Side-chain replacements in an antibody Fv against a Brumimicrobium DUF7793 protein

The target, a DUF7793 domain-containing protein from Brumimicrobium (possibly one domain of it): MKVIVKKSLGYADVTIYDNDIFHTHVLSAKPLTLEQAKEITNFRMTNMKGRKALMLSTGEDRYIIPTQEALDYIQSTNRAATVKGDAFVIKSLSQRLFIKTVNNLRKMQTPVSFFASNQKAIDWLLRIKS

The starting Fv, numbered sequentially along each chain: VH: EVQLQESGPSLVKPSQTLSLTCSVTGDSVTSGAWSWIRKFPGNKLEYMGYIFDDGDIFYHPSLKSRISITRDTSKNQHYLQLSSVTTEDTATYYCANAVKQYWGEGTLVTVSA VL: DIVLTQSPATLSVTPGDSVSLSCRASQSISFMLHWYQQKSHESPRLLIKYASTLQSGIPSRFSGSGSGTDFTLSINSVETEDFGMYFCQQLYSDPLTFGGGTKLEIK

This is the structural model for those sequences.
């Protein structure tokens, strides 16, 4: 897949690919804030011009719970209308156990899945594209 | 009501393979993360490994060459196999759901000639 | 492997006493620690998840605190049913590991 556009936001790097994958690579060890979630969304909406995104989220091995305001935003109907699905890459199995136990993404209005590798996440996203 | 029941031999000879079954009722074996934990004489606990709903598995590094955790969704069971056992594998073995925190009653396995 | 050291090894108390059990990690594990109770001839029971969250169905006399390397399980006014073993478990990294346990016994 080929890069269309990319941007460094400091706390994350975002990339849009020609297959509608929107890749967020998280760099910060701090909870994602509402302001940051909106910044990512503004970049995505501006550059994807009405196309629904296949969201790929990667980062370090540790899952960091977003702020409650950011979680509410990510789980919103308005966001869901612009997204086909969310794939999260968490390589650590103990961290995947943590995510399942805290269950703070239970109100997501899009398909959500967790993977140990980027390739498995990409394969899943491309299956739900159709 | 969710119930977990371990079953298998209570006595295994050294060098043999220990095989245990965890039977699950009231929930699906594909729900959460299913694990095997053992308690040695002297009250030491060891987290042997676990299998996720998508089939990904963690094995404790010290057991990696000898352990297998599998499941059968049609029977709603998951399994532990531990090969080449020694007397140091004598323990009470528990199956559990690591997410929902259901535990079986445990089964004592003695490895003795 | 992350080592969890529990102290004291044995704690002798009279029903009605309030007690604190310690778990210390060999490295920072953030809040990624569970507390379990195990009575004789029973399976472990989760009391506290992720350092401080009380598990559903567990009496409010149990509480957990701490983060990083130092964690505490507190029992306010011990009841006769509380005697038994207590274990901490870290969920920060694989392999998941347990502490050596604290025995809470009647004085």

Every structure and every statement about binding here comes from a computed prediction, not a measurement.

In the model, heavy-chain Phe52Leu/Ile57Leu with light-chain Tyr50Glu/Ser93Asn appeared to leave the Fv no better or worse at binding, so the starting design remained the running best. Heavy-chain Leu52 kept the phenylalanine's contacts with target Leu93, Arg96 and Leu97 but fell short of Lys100. Light-chain Glu50 held on to target Phe98 and lost Thr101 and Val102. The other two positions stayed peripheral. New packing nearby, including heavy-chain Val99 against target Thr101, may have offset the losses.

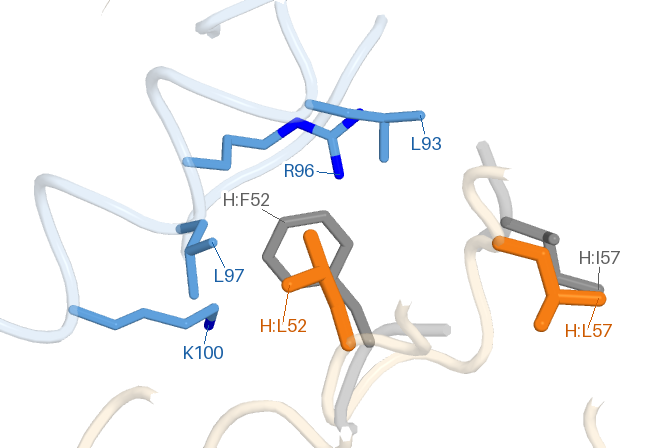
Heavy-chain Phe52Leu/Ile57Leu beside target Leu93, Arg96, Leu97 and Lys100, with old side chains in gray, new ones in orange and target residues in blue. Each close-up shows one of several predicted models, with close polar atoms joined by dashes; the description keeps to bonds found in a majority of the models.

For light-chain Phe31Tyr/Ser93Lys, the predicted result was a gain, and this variant became the running best. In CDR-L1, Phe31 had packed only against target Phe98. Tyrosine kept that contact, added Thr67 and Gln68, and hydrogen-bonded to the backbone of Pro66. A ring tipped with a hydroxyl plausibly suits a spot where a hydrophobic helix face meets exposed loop backbone. Light-chain Lys93 only grazed target Ser94, so the tyrosine is the likelier contributor, although it was not tested alone.

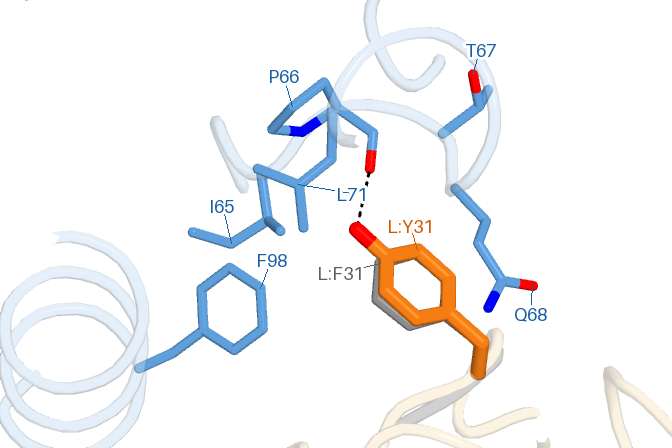
Light-chain Phe31Tyr near target Pro66, Thr67, Gln68 and Phe98, with the old binder laid onto the new pose.

In simulations of the complex, heavy-chain Phe52Ile/Lys100Gly with light-chain Tyr50Thr/Lys93Glu was predicted to bind less favorably than the running best. Heavy-chain Ile52 reached target Leu93 and Leu97 but no longer Arg96 or Lys100, and light-chain Thr50 lost target Thr101. The two replaced lysines had made little contact, though heavy-chain Val99, next to the new glycine, came away from target Lys100 and Asn104. Short, branched side chains probably covered too little of the helix that the two rings had spanned.

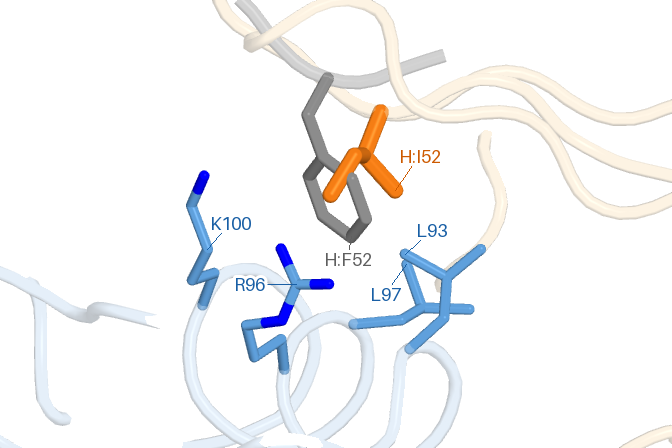
Heavy-chain Phe52Ile with target Leu93, Arg96, Leu97 and Lys100.

Heavy-chain Phe52Tyr with light-chain Asp94Leu appeared to leave the Fv far worse at binding in the model. No reliable pose emerged, so only the old contacts offer clues. In CDR-L3, Asp94 had hydrogen-bonded to the backbone of target Ser94, which a leucine side chain cannot do. Tyrosine at heavy-chain 52 would also bring a hydroxyl toward target Leu93 and Leu97. Either change could have been responsible.

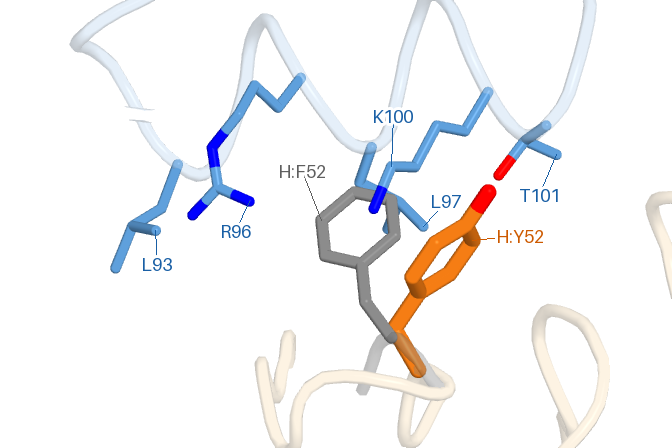
Heavy-chain Phe52Tyr with target Leu93, Arg96, Leu97, Lys100 and Thr101.

With heavy-chain Gly32Gln/Asp53Val/Val99Ile and light-chain Lys93Pro, the computed outcome was a large loss relative to the running best. The complex could not be placed with confidence. All three heavy-chain positions had bordered target Lys100: Gly32 lightly, Asp53 through a salt bridge and Val99 through packing. Removing the charge while adding bulk may have spoiled that site, and proline could also have distorted CDR-L3.

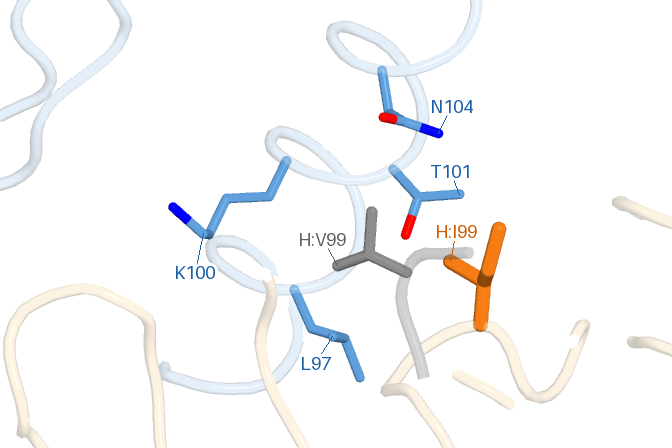
Heavy-chain Val99Ile near target Leu97, Lys100, Thr101 and Asn104, with the variant laid onto the earlier design's pose.

Heavy-chain Tyr50Phe/Phe58Leu with light-chain Lys93Met/Asp94Pro was predicted to bind far less favorably than the running best, again without a dependable pose. Both heavy-chain rings had rested on target Leu93. Heavy-chain Tyr50 and light-chain Asp94 had each hydrogen-bonded to the backbone of target Ser94, and neither new side chain could do so. Losing both partners near the start of the target helix is one possible explanation, and a proline-induced change in CDR-L3 is another.

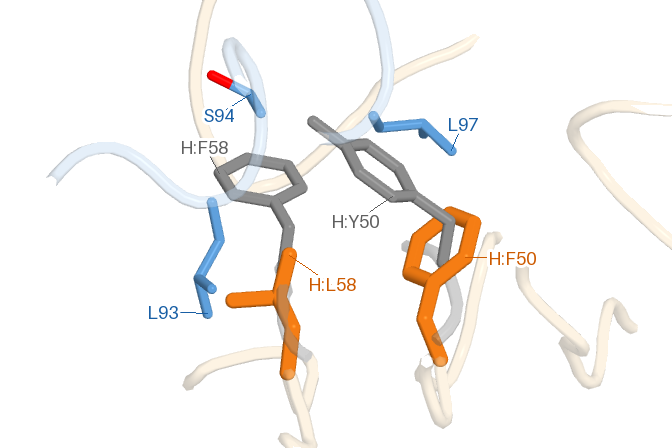
Heavy-chain Tyr50Phe/Phe58Leu with target Leu93, Ser94 and Leu97.

In the model, heavy-chain Gln101Asn with light-chain Tyr31Phe appeared to make the Fv a much poorer binder. Heavy-chain 101 had no lasting target contact before or after. Light-chain Phe31 still packed against target Thr67 and Phe98 but lost Gln68 and the hydrogen bond to Pro66. Heavy-chain Tyr50 also lost its bond to target Ser94. This supports a role for the light-chain 31 hydroxyl, though an indirect effect through CDR-H3 cannot be excluded.

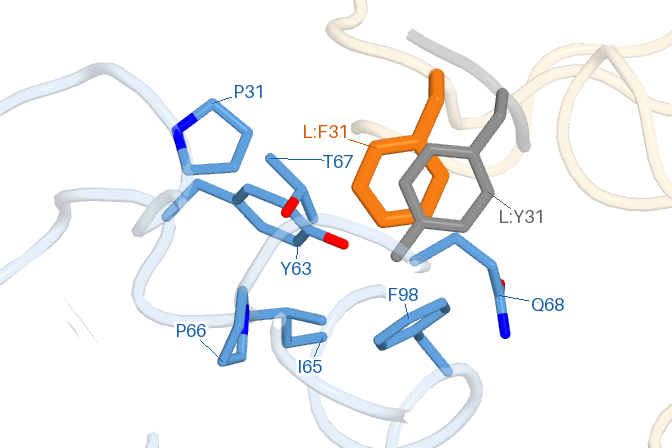
Light-chain Tyr31Phe with target Ile65, Pro66, Thr67, Gln68 and Phe98.

For heavy-chain Asp53Gln with light-chain Ser52Tyr, the prediction was a large loss against the running best. Neutral Gln53 only brushed target Lys100, where aspartate had formed a salt bridge. In CDR-L2, Ser52 had hydrogen-bonded to target Gln68, whereas the bulky tyrosine found no stable contact. Light-chain Tyr31 lost its bond to target Pro66 as well. New packing elsewhere apparently could not make up for three polar interactions.

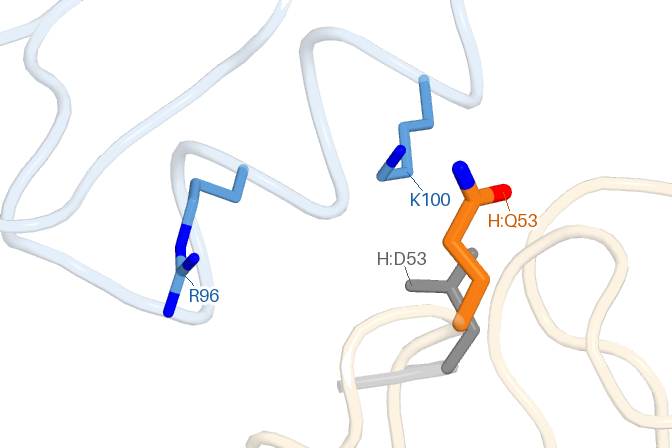
Heavy-chain Asp53Gln with target Arg96 and Lys100.

The simulated complex of heavy-chain Ser31Asp/Ile57Thr with light-chain Tyr31Phe/Lys93Thr was less favorable than that of the running best. Three of these positions had little or no target contact with either side chain. Light-chain Phe31 packed broadly this time, against target Ile65, Pro66, Thr67, Gln68 and Phe98, but could not hydrogen-bond to Pro66. A second loss with phenylalanine here suggests that packing does not substitute for that bond.

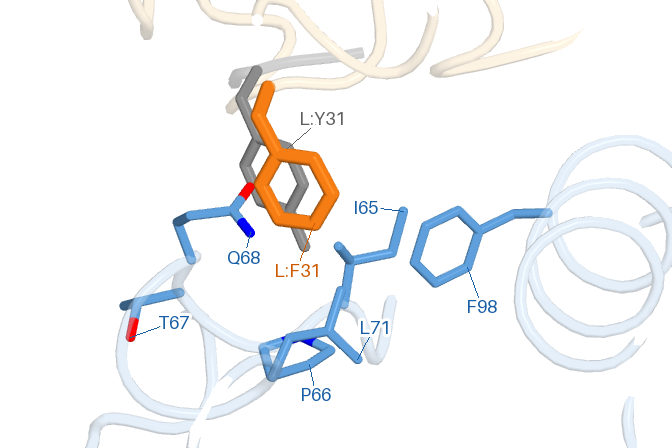
Light-chain Tyr31Phe beside target Ile65, Pro66, Thr67, Gln68, Leu71 and Phe98.

Light-chain Tyr50Asn/Tyr92Leu appeared to leave the modelled Fv worse at binding. Asn50 kept target Phe98 but lost Thr101. Leu92 retained the main-chain hydrogen bond to target Ser94, which needs no particular side chain, but lost the packing against Tyr63. Light-chain Met32 also slipped off target Ile65. Reduced coverage is a reasonable explanation, although the earlier variant containing light-chain Tyr50Glu had lost Thr101 with no net penalty.

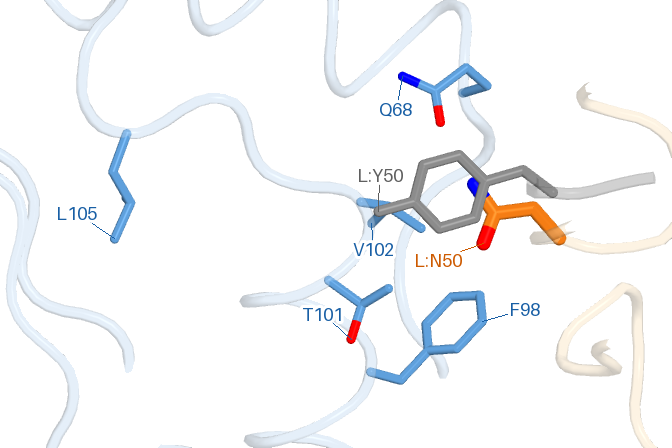
Light-chain Tyr50Asn with target Gln68, Phe98, Thr101, Val102 and Leu105.

Heavy-chain Phe58Asn with light-chain Lys49Leu gave a predicted gain and was carried forward as the running best. At light-chain 49, a framework position, lysine had hardly reached target Leu105, whereas leucine packed against it, a natural hydrophobic pairing. Heavy-chain Asn58 gave up most of the phenylalanine's contact with target Leu93, so that ring was evidently dispensable here. The leucine offers the more visible explanation, but the two replacements were not separated.

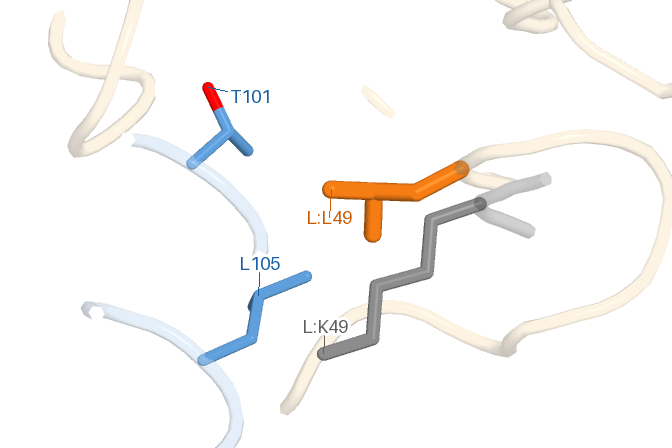
Light-chain Lys49Leu with target Thr101 and Leu105.

Heavy-chain Ala33Pro/Phe52Ala/Asp54Ser with light-chain Tyr31Lys was computed to bind far less favorably than the running best and gave no trustworthy pose. Heavy-chain Phe52 had spanned target Leu93, Arg96, Leu97 and Lys100, Asp54 had paired with Arg96, and Ala33 had lain at the edge of Leu97. Light-chain Tyr31 had bridged target Pro66 and Phe98. Removing both rings and a salt bridge probably weakened the two sides of the interface at once.

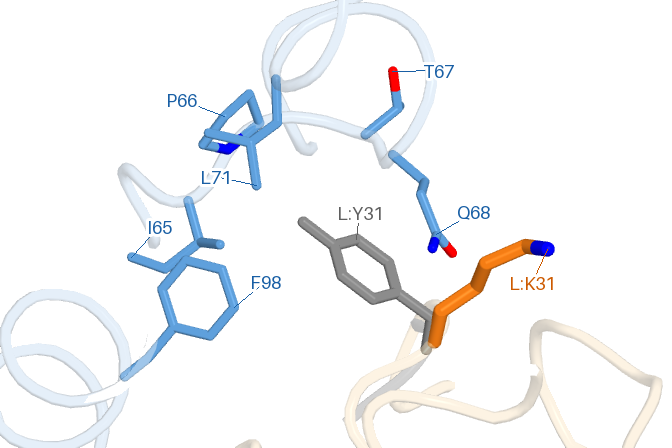
Light-chain Tyr31Lys near target Pro66, Thr67, Gln68 and Phe98, with the variant laid onto the earlier design's pose.

In the model, light-chain Met32Arg/Lys93Glu appeared to leave the Fv far worse at binding. Met32 had nestled among target Tyr63, Ile65 and Phe98. Arginine kept Phe98 but traded the other two for Gln95, and light-chain Tyr92 also lost target Tyr63. Light-chain Glu93 remained marginal. A charged group likely fits this hydrophobic patch poorly, though the glutamate, present in an earlier losing variant too, may have contributed.

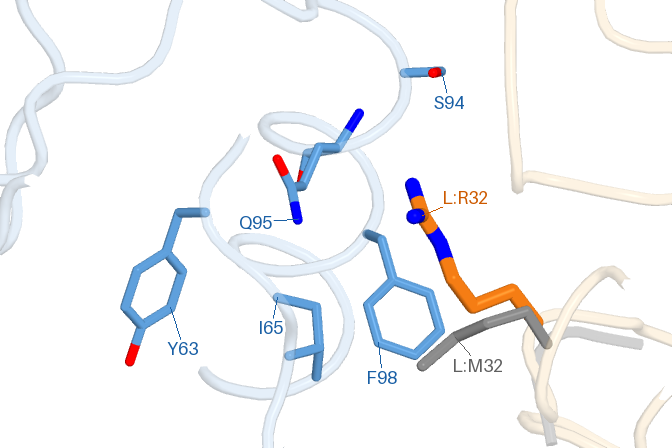
Light-chain Met32Arg with target Tyr63, Ile65, Ser94, Gln95 and Phe98.

For heavy-chain Ser31Asp/Tyr50Ala/Asp56Ser with light-chain Pro95Ser, the computed result was a gain, making it the running best. Heavy-chain Ala50 gave up the tyrosine's bond to target Ser94 and most of its contact with Leu93, which heavy-chain Tyr47 now packed against. Heavy-chain Ser56 hydrogen-bonded to target Arg96 in place of a salt bridge. Heavy-chain Asp54 left Arg96 for the backbone of target Phe114, and heavy-chain Phe52 gained packing against Phe114. Smaller side chains may have let CDR-H2 settle toward this strand, although light-chain Leu49 lost target Leu105. Heavy-chain Asp31 and light-chain Ser95 made no lasting contact, but indirect effects remain possible.

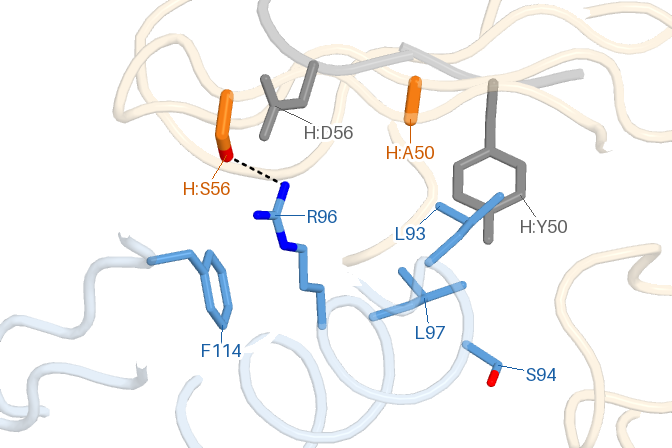
Heavy-chain Asp56Ser/Tyr50Ala with target Leu93, Ser94, Arg96, Leu97 and Phe114.

That variant was the best overall, with a confidently modelled interface and far better predicted binding than the start. It carried heavy-chain Ser31Asp/Tyr50Ala/Asp56Ser/Phe58Asn and light-chain Phe31Tyr/Lys49Leu/Ser93Lys/Pro95Ser.

Its sequence: VH: EVQLQESGPSLVKPSQTLSLTCSVTGDSVTDGAWSWIRKFPGNKLEYMGAIFDDGSINYHPSLKSRISITRDTSKNQHYLQLSSVTTEDTATYYCANAVKQYWGEGTLVTVSA VL: DIVLTQSPATLSVTPGDSVSLSCRASQSISYMLHWYQQKSHESPRLLILYASTLQSGIPSRFSGSGSGTDFTLSINSVETEDFGMYFCQQLYKDSLTFGGGTKLEIK

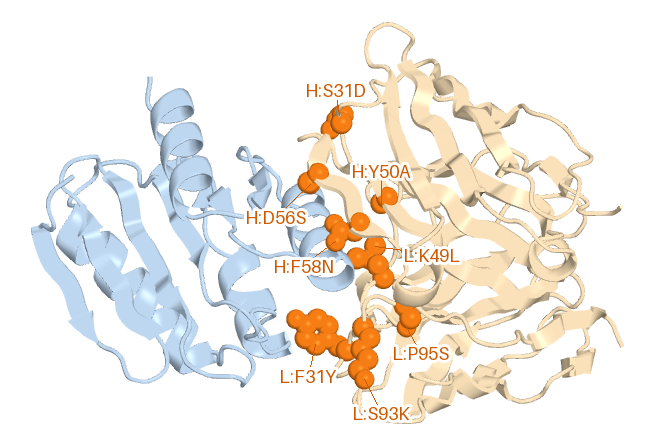
The whole final complex, with the target in pale blue, the binder in pale orange and side chains that differ from the start as orange spheres.

The predictions favor a binder that covers the target helix from Leu93 to Asn104 with hydrophobic side chains and secures its edges with polar ones. On the heavy chain, that means Phe52 across target Leu93, Arg96 and Leu97 (leucine was tolerated in one combination), Asp53 opposite target Lys100, and Val99 against target Lys100 and Asn104. Small residues at heavy-chain 50, 56 and 58 were favored in combination. In the final model, heavy-chain Ser56 and Asn58 hydrogen-bonded to target Arg96, and Asp54 to target Ser113 and Phe114, so salt bridges to Arg96 appear optional.

On the light chain, the predictions favor Tyr31 linking target Phe98 to the Pro66 backbone, hydrophobic Met32 against target Ile65 and Phe98, Tyr50 over target Phe98 and Thr101, Tyr92 against target Tyr63, and Asp94 hydrogen-bonding around target Ser92 to Ser94. They argue against removing the light-chain 31 hydroxyl, putting a charge at light-chain 32, neutralizing heavy-chain Asp53 or making light-chain 94 nonpolar. Each of these was tried only alongside other replacements, so the individual preferences remain inferences.